The starting design is a helical minibinder of 73 residues that lays its second and third helices against a largely helical site on the target, a signal peptide binding domain-containing protein from Prochlorococcus. The target sequence shown may be a single domain of that protein.

Target: MEELTYKDLSNKELDTLKDMYISSRVNSMTETDLRKFVKEIIIDQIKGTVGNAEEKEAWEEIKDHFSEDLSTKILEVKEKCNKNPKVEQKSQEEIEFDRRLGLLKQQQEDESSKDMW

Starting design: SGIDDLFREARAAVERSGSRELLRYLAILMEVNMRARARARGGSPRHRERYERFRRRAMIALRAVYARAMRQS

This is the structural model for those sequences.
Amino acid sequence: MEELTYKDLSNKELDTLKDMYISSRVNSMTETDLRKFVKEIIIDQIKGTVGNAEEKEAWEEIKDHFSEDLSTKILEVKEKCNKNPKVEQKSQEEIEFDRRLGLLKQQQEDESSKDMW
Amino acid sequence: SGIDDLFREARAAVERSGSRELLRYLAILMEVNMRARARARGGSPRHRERYERFRRRAMIALRAVYARAMRQS
């Protein structure tokens, strides 16, 4: 046996280890950790969407949350995003990737990645 | 038991603690749970998968809310 894995434990042993892990993680959470964890849950619900149906569901939640302020928030977003058209150059297509592709490959960029949270 | 039992226990502990911050976290988790569960009941296997992912993470958060409320009581 090189390295122990979950396959080396009985179902009861693995369940017990999982309980120990859960207790350890929960007992060590600070208030800041809890807020970050709840934020990650919300991020997954709102930004983890796939396809139009899920996007519509996320939109309804956003709309319900902002309610009467939604129009103002949309205007703020459009102004912020349109104020910087010239700094759109940050395509992160990897400079090395361009080098590998050789000559005439159009530089391509990706949307500014947000840190996954 | 399940996530409903954890919500019940966490709510009782938060109410005893008087913490408005913990009550806010609890309310957020309750709202997301209500919406995601409703979608899972009427939805595709994808909605059920998303709800189960939420549920596992939410139960951890509820245990943390409970533990923190008990320390403050």

All structures and binding effects described here are computed estimates and would need confirming by experiment.

From helix 2, binder Tyr25, Ile28 and Val32 lie along the target stretch from Leu34 to Gln45. From helix 3, Phe54, Ile60, Ala61 and Val65 cover target Ile41, Phe37 and Leu34. Around these nonpolar contacts, binder arginines form salt bridges with target Glu31, Glu40, Asp44, Glu54 and Asp64. Each round mutates the best design so far and is judged against it.

Round 1 introduces Ile28Glu/Val65Ala. Binder Ile28 in helix 2 rests against target Ile42, and Val65 in helix 3 against target Leu34. With these mutations, the binder is predicted to bind less strongly, and the starting design is kept. The variant cannot be placed reliably on the target. A charge beside an isoleucine and a shorter side chain beside a leucine could each weaken hydrophobic packing, but their effects are not separated.

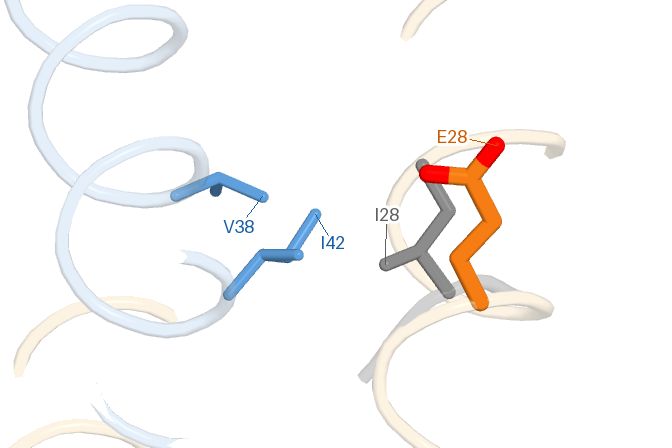
Ile28Glu near target Val38 and Ile42, with the variant laid onto the earlier pose, the old side chain in gray, the new one in orange and target residues in blue. In every panel, a dashed line is a polar contact in that particular model; the description keeps to bonds found in a majority of the models.

Round 2 tests Tyr25Leu in helix 2, where the tyrosine touches target Leu34, Arg35 and Val38. For this mutation, the prediction is far tighter binding, and Leu25 is carried forward. The leucine still meets target Leu34 and Val38, while binder Leu29, Arg53 and Ala64 gain packing against target Val38, Asp44 and Leu34, respectively. A smaller aliphatic side chain probably fits this hydrophobic patch better than a bulky phenol and lets both helices settle against the target.

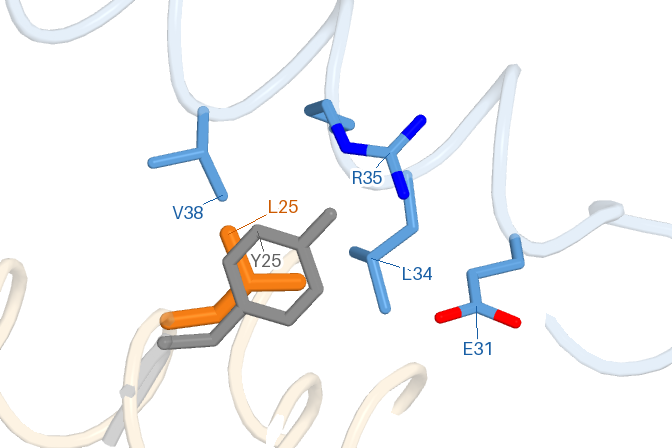
Tyr25Leu with target Glu31, Leu34, Arg35 and Val38.

Round 3 makes Arg57Met in helix 3. In the best design so far, this arginine lies on target Ile41 and forms a salt bridge with target Asp44. The calculation suggests essentially unchanged binding, so the arginine stays. Methionine contacts target Phe37 and Ile41, and the added nonpolar contact may roughly repay the lost charge pair.

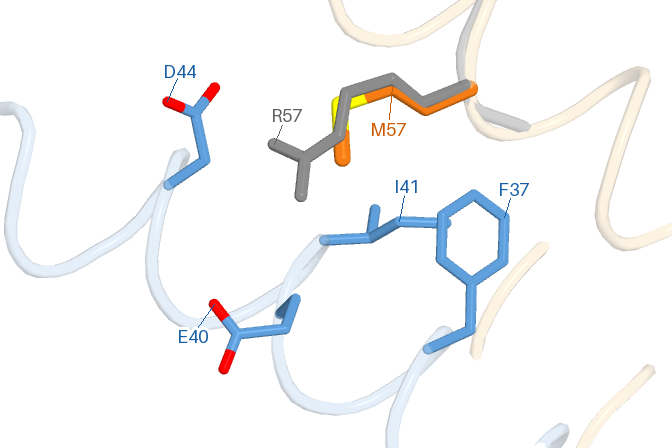
Arg57Met with target Phe37, Glu40, Ile41 and Asp44.

Round 4 combines Arg35Leu/Ala64Ser. Binder Arg35 in helix 2 leans on target Glu61 and pairs with target Asp64, while Ala64 in helix 3 touches target Leu34. Predicted engagement of the target wanes sharply, and both mutations are dropped. No dependable model of the complex emerges. Leucine cannot complement the acidic residues, and serine brings a hydroxyl to a nonpolar contact, so either or both could be responsible.

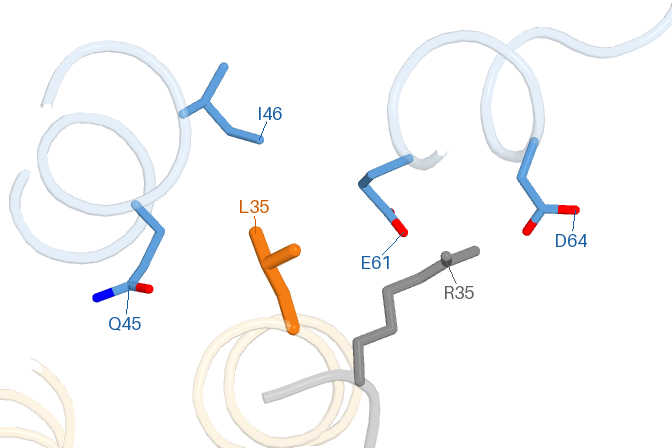
Arg35Leu with target Gln45, Ile46, Glu61 and Asp64.

Round 5 applies Arg39Pro/Arg68Met. Binder Arg39, late in helix 2, lies against target Glu57 and hydrogen-bonds to its backbone. Arg68 in helix 3 bonds to the backbone of target Met29 and touches target Thr30 and Glu31. The computed effect on binding is strongly unfavorable, and the pair is set aside. Pro39 makes no lasting contact, whereas Met68 meets target Met29, Thr30, Glu31 and Leu34. Elsewhere, binder His47 loses its hydrogen bond to target Glu57, Arg53 and Val65 lose packing, and binder Glu31 approaches the like-charged target Glu61. Helix distortion by proline is a plausible cause, though neither mutation is isolated.

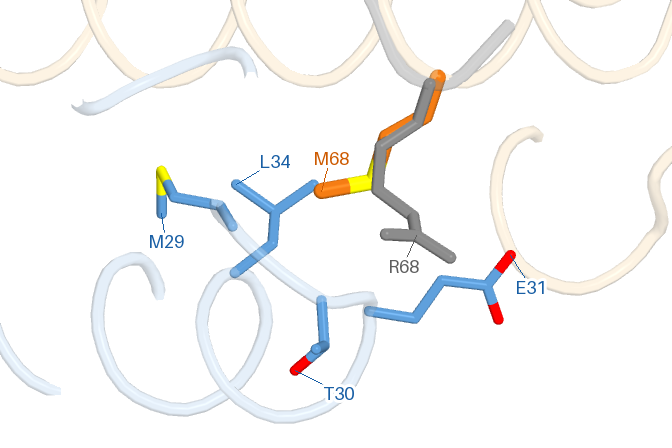
Arg68Met with target Met29, Thr30, Glu31 and Leu34.

Round 6 introduces Val32Met/Arg63Met. Binder Val32 in helix 2 contacts target Gln45, and Arg63 in helix 3 only grazes target Asp19, Ile22 and Val26. The pair is expected to make a tighter binder, and both methionines are carried forward. Met32 reaches target Ile41 and Ile42 as well as Gln45, and Met63 settles on target Val26, although binder Leu29 leaves target Val38. Better nonpolar coverage at either site could explain the gain, which cannot be assigned to one mutation.

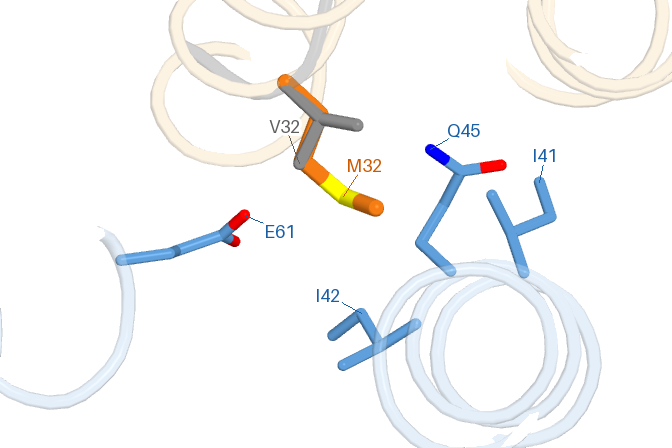
Val32Met with target Ile41, Ile42, Gln45 and Glu61.

Round 7 tests Arg50Pro/Ala61Thr, both in helix 3. Binder Arg50 forms a salt bridge with target Glu54 and a hydrogen bond to the backbone of target Gln45, while Ala61 sits against target Phe37. So mutated, the binder is predicted to bind far less strongly, and neither change is kept. Its position on the target is uncertain. Proline removes the arginine's polar interactions and may kink the helix, while the branched threonine may crowd the target's ring.

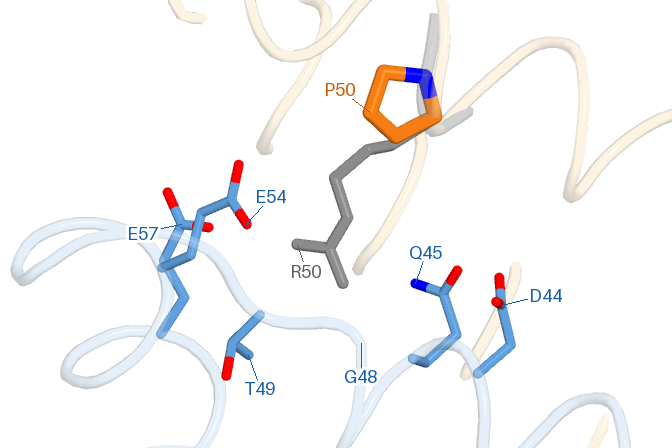
Arg50Pro, laid onto the earlier pose, with target Asp44, Gln45, Gly48, Thr49, Glu54 and Glu57.

Round 8 makes Arg57Met in the design that now carries Met32 and Met63. The arginine still contacts target Ile41 and pairs with target Asp44. As modelled, the variant binds much like the best design so far and is not adopted. Met57 touches both of those target residues, and new salt bridges join binder Arg39 to target Glu61 and binder Arg50 to target Glu57. These may offset the bridge given up.

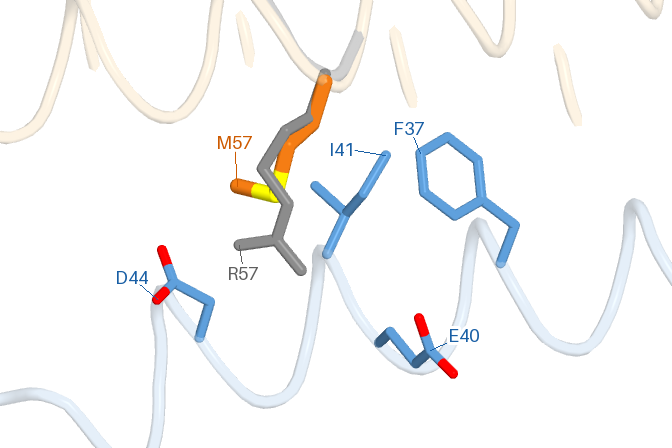
Arg57Met beside target Phe37, Glu40, Ile41 and Asp44.

Round 9 combines Ile28Val/Arg53Pro. Binder Ile28 contacts target Ile42, and Arg53, within helix 3, lies against target Asp44 in a salt bridge. The calculation suggests much poorer binding, and the variant is discarded. It yields no trustworthy bound arrangement. Proline lacks both the charge and the backbone amide hydrogen that a helix relies on, making it the likelier cause, but the shorter valine may contribute.

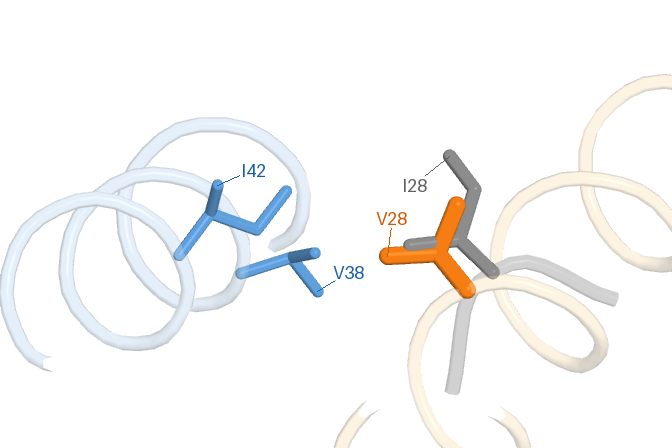
Ile28Val with target Val38 and Ile42.

Round 10 applies Arg35Phe, replacing the binder arginine that touches target Glu61 and pairs with target Asp64. Modelled engagement of the target falls steeply, so Arg35 is retained. The phenylalanine's contacts cannot be assigned with confidence. This single mutation suggests that the acidic patch needs a positive partner more than hydrophobic bulk, which also fits the leucine variant of round 4.

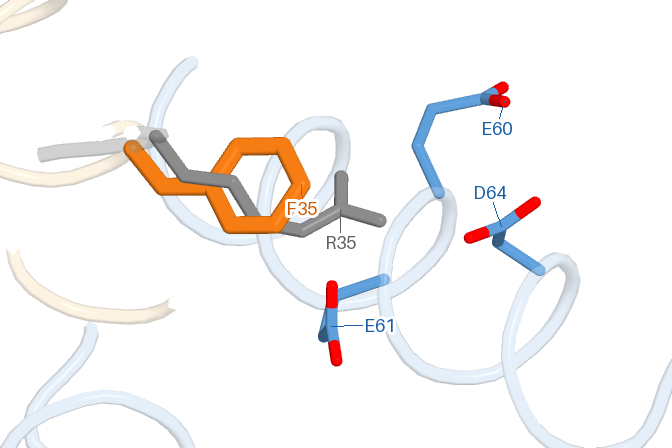
Arg35Phe with target Glu60, Glu61 and Asp64.

Round 11 introduces His47Tyr early in helix 3, where the histidine hydrogen-bonds to target Glu57. The predicted effect on binding is unfavorable, and histidine stays. Tyrosine also bonds to target Glu57 and adds packing against it and target Glu54, so the contacts do not explain the loss.

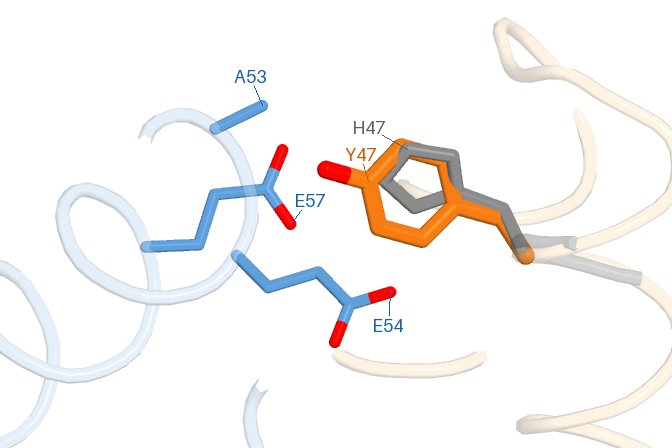
His47Tyr with target Ala53, Glu54 and Glu57.

Round 12 tests Phe54His in helix 3, where the phenyl ring rests on target Ile41 and Gln45. The mutation is expected to make a far looser binder and is not kept. The modelling settles on no reliable placement. Histidine is aromatic but smaller and more polar, which suggests that the surface around target Ile41 needs a properly hydrophobic cover here.

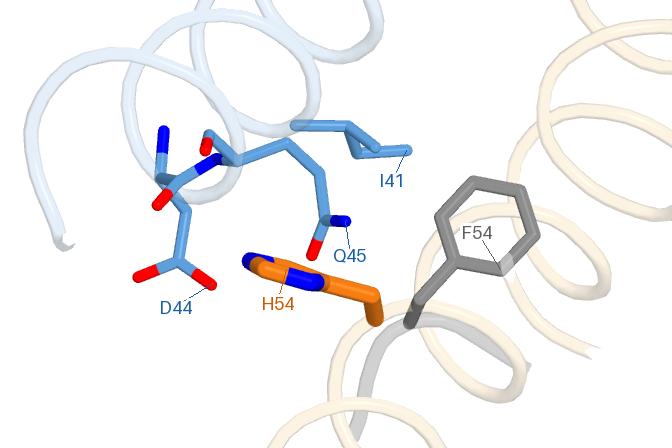
Phe54His, laid onto the earlier pose, with target Ile41, Asp44 and Gln45.

Round 13 makes Arg39Lys/Ala61Tyr. Binder Arg39 lies along target Glu57, and Ala61 faces target Phe37. With this pair, the binder is predicted to bind much less strongly, and the best design so far stands. The bound geometry is unresolved. Since lysine preserves the charge, crowding by tyrosine is the more natural suspect, consistent with the threonine variant of round 7, although position 61 is not changed alone in either round.

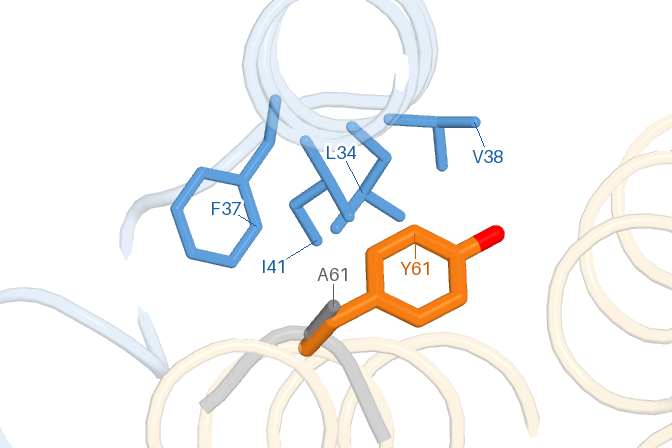
Ala61Tyr with target Leu34, Phe37, Val38 and Ile41.

Round 14 applies Arg46Tyr near the start of helix 3, where the arginine forms a salt bridge with target Glu54. Here the prediction is far looser binding, and Arg46 remains. Tyrosine touches and hydrogen-bonds to the same glutamate, while binder Arg53 loses its packing against target Asp44. A neutral hydrogen bond is apparently a poor substitute for a charge pair on this acidic surface.

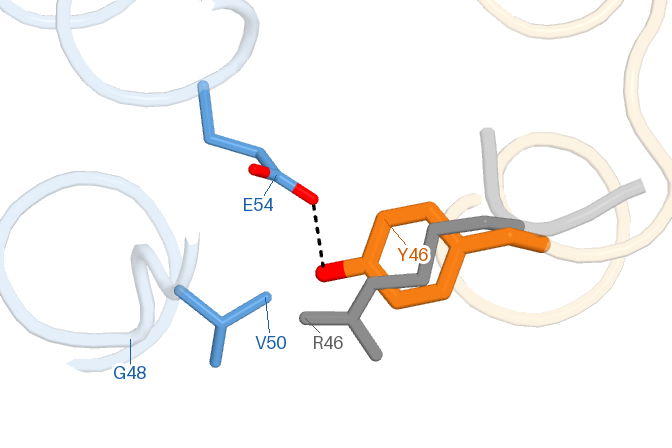
Arg46Tyr with target Gly48, Val50 and Glu54.

Round 15 introduces Arg68Gln. The arginine hydrogen-bonds to the backbone of target Met29 and lies over target Thr30 and Glu31. The calculation suggests about the same binding, and the mutation is not carried forward. Glutamine preserves the backbone bond and the contact with target Glu31, which binder Glu21 no longer touches. A positive charge therefore seems dispensable at position 68.

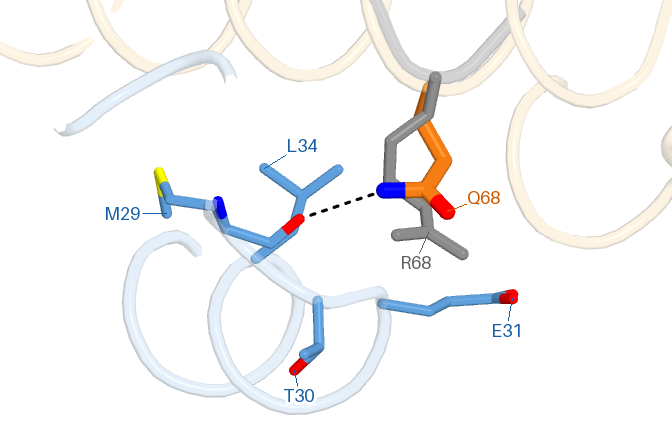
Arg68Gln with target Met29, Thr30, Glu31 and Leu34.

Round 16 tests Arg55Lys, at a helix 3 position that has no persistent contact with the target. Predicted engagement is essentially unchanged, and the arginine is kept. Lysine likewise stays clear of the target, and a swap that conserves charge away from the interface probably disturbs little.

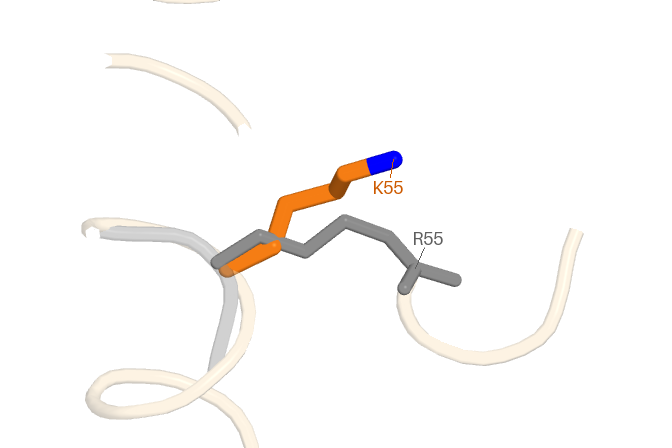
Arg55Lys, with no target residue near enough to be drawn.

Round 17 makes Arg68Ile, again replacing the arginine that meets target Met29, Thr30 and Glu31. The computed effect on binding is favorable, and Ile68 is carried forward. Isoleucine gives up the backbone hydrogen bond but nestles against target Thr30, Glu31 and Leu34. Binder Arg71 now bonds to the backbone of target Met29, and Gln72 to target Glu31. Binder Ala64 shifts from target Leu34 to Met29, and Glu21 no longer presses on target Glu31. A compact hydrophobic side chain probably extends the nonpolar interface while its neighbors take over the polar contacts.

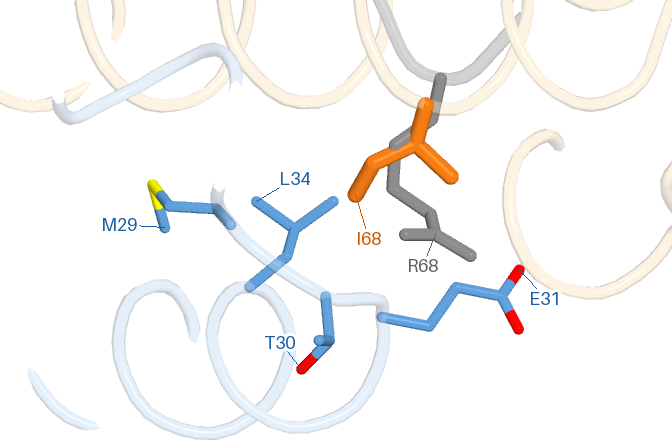
Arg68Ile with target Met29, Thr30, Glu31 and Leu34.

Round 18 applies Met32Leu in helix 2, where the methionine spans target Ile41, Ile42 and Gln45. The resulting binder is expected to be neither appreciably tighter nor looser, so Met32 stays. Leucine only brushes target Ile41, Ile42 and Glu61, while binder Arg39 gains a salt bridge with target Glu61. Either that bridge compensates, or the methionine's close packing matters less than its contacts imply.

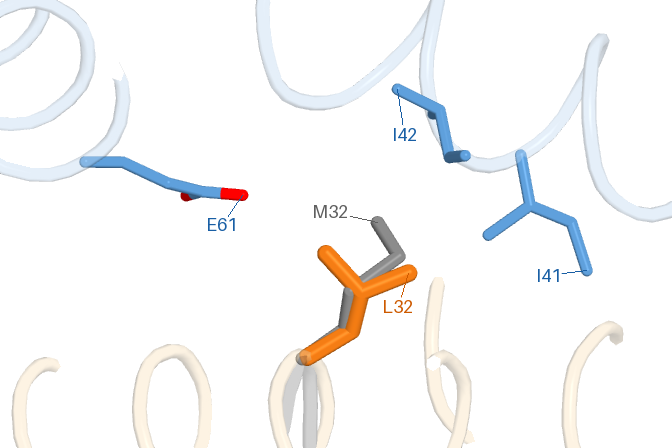
Met32Leu, with the old binder laid onto the new pose, beside target Ile41, Ile42 and Glu61.

Round 19 combines Ala36Leu/Arg57Met. Binder Ala36 in helix 2 scarcely reaches target Gln45, and Arg57 contacts target Ile41 and pairs with target Asp44. With both mutations, the binder is predicted to bind about as strongly, and neither is adopted. Leu36 rests on target Gln45, and Met57 on target Ile41 and Asp44. Among other shifts, binder Arg35 switches its salt bridge from target Asp64 to Glu61, and binder Phe54 loses contact with target Gln45. The gains and losses may simply cancel.

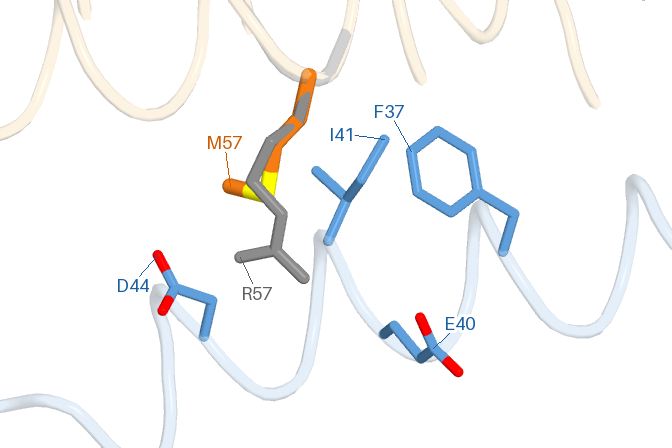
Arg57Met alongside target Phe37, Glu40, Ile41 and Asp44.

The best design overall is that of round 17, which differs from the start by Tyr25Leu/Val32Met/Arg63Met/Arg68Ile. It is predicted to bind far better than the starting design, and its interface is modelled with confidence.

Final design: SGIDDLFREARAAVERSGSRELLRLLAILMEMNMRARARARGGSPRHRERYERFRRRAMIALMAVYAIAMRQS

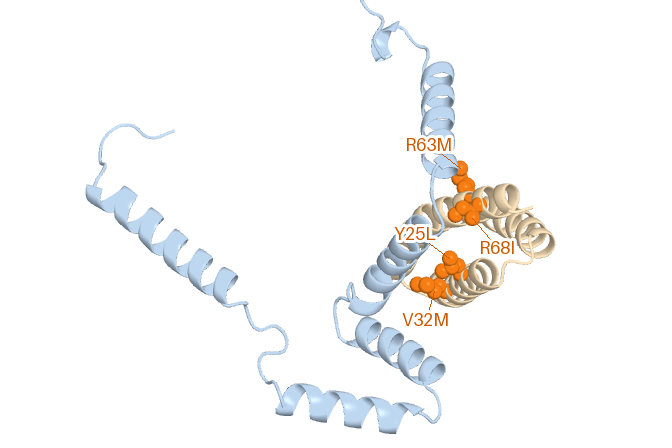
The whole final complex, with the target in pale blue, the binder in pale orange and the side chains that differ from the start as orange spheres.

Against this target, the predictions favor a binder that covers the hydrophobic strip of target Leu34, Phe37, Val38, Ile41 and Ile42 with nonpolar side chains of fitting size. The clearest preferences, each from a single mutation, are leucine over tyrosine at binder position 25, phenylalanine over histidine at 54, and isoleucine over arginine at 68. Binder Ile28, Ala61, Ala64 and Val65 belong to the same face, but their support comes only from paired mutations, and Ile60 is untested. Methionines at 32 and 63 are favored as a pair, with leucine serving about equally at 32.

Opposite the target's acidic residues, the predictions favor arginine at binder position 35 for target Asp64 and at 46 for target Glu54, and histidine over tyrosine at 47 for target Glu57. Binder Arg39, Arg50 and Arg53 add to this polar network, although their separate contributions are unknown. Not every arginine is needed, since position 57 tolerates methionine and position 55 tolerates lysine. The changes to avoid, as far as the predictions go, are proline in either contacting helix, polar or charged groups on the hydrophobic strip, uncharged replacements at 35 or 46, and probably added bulk at position 61, where alanine already meets target Phe37.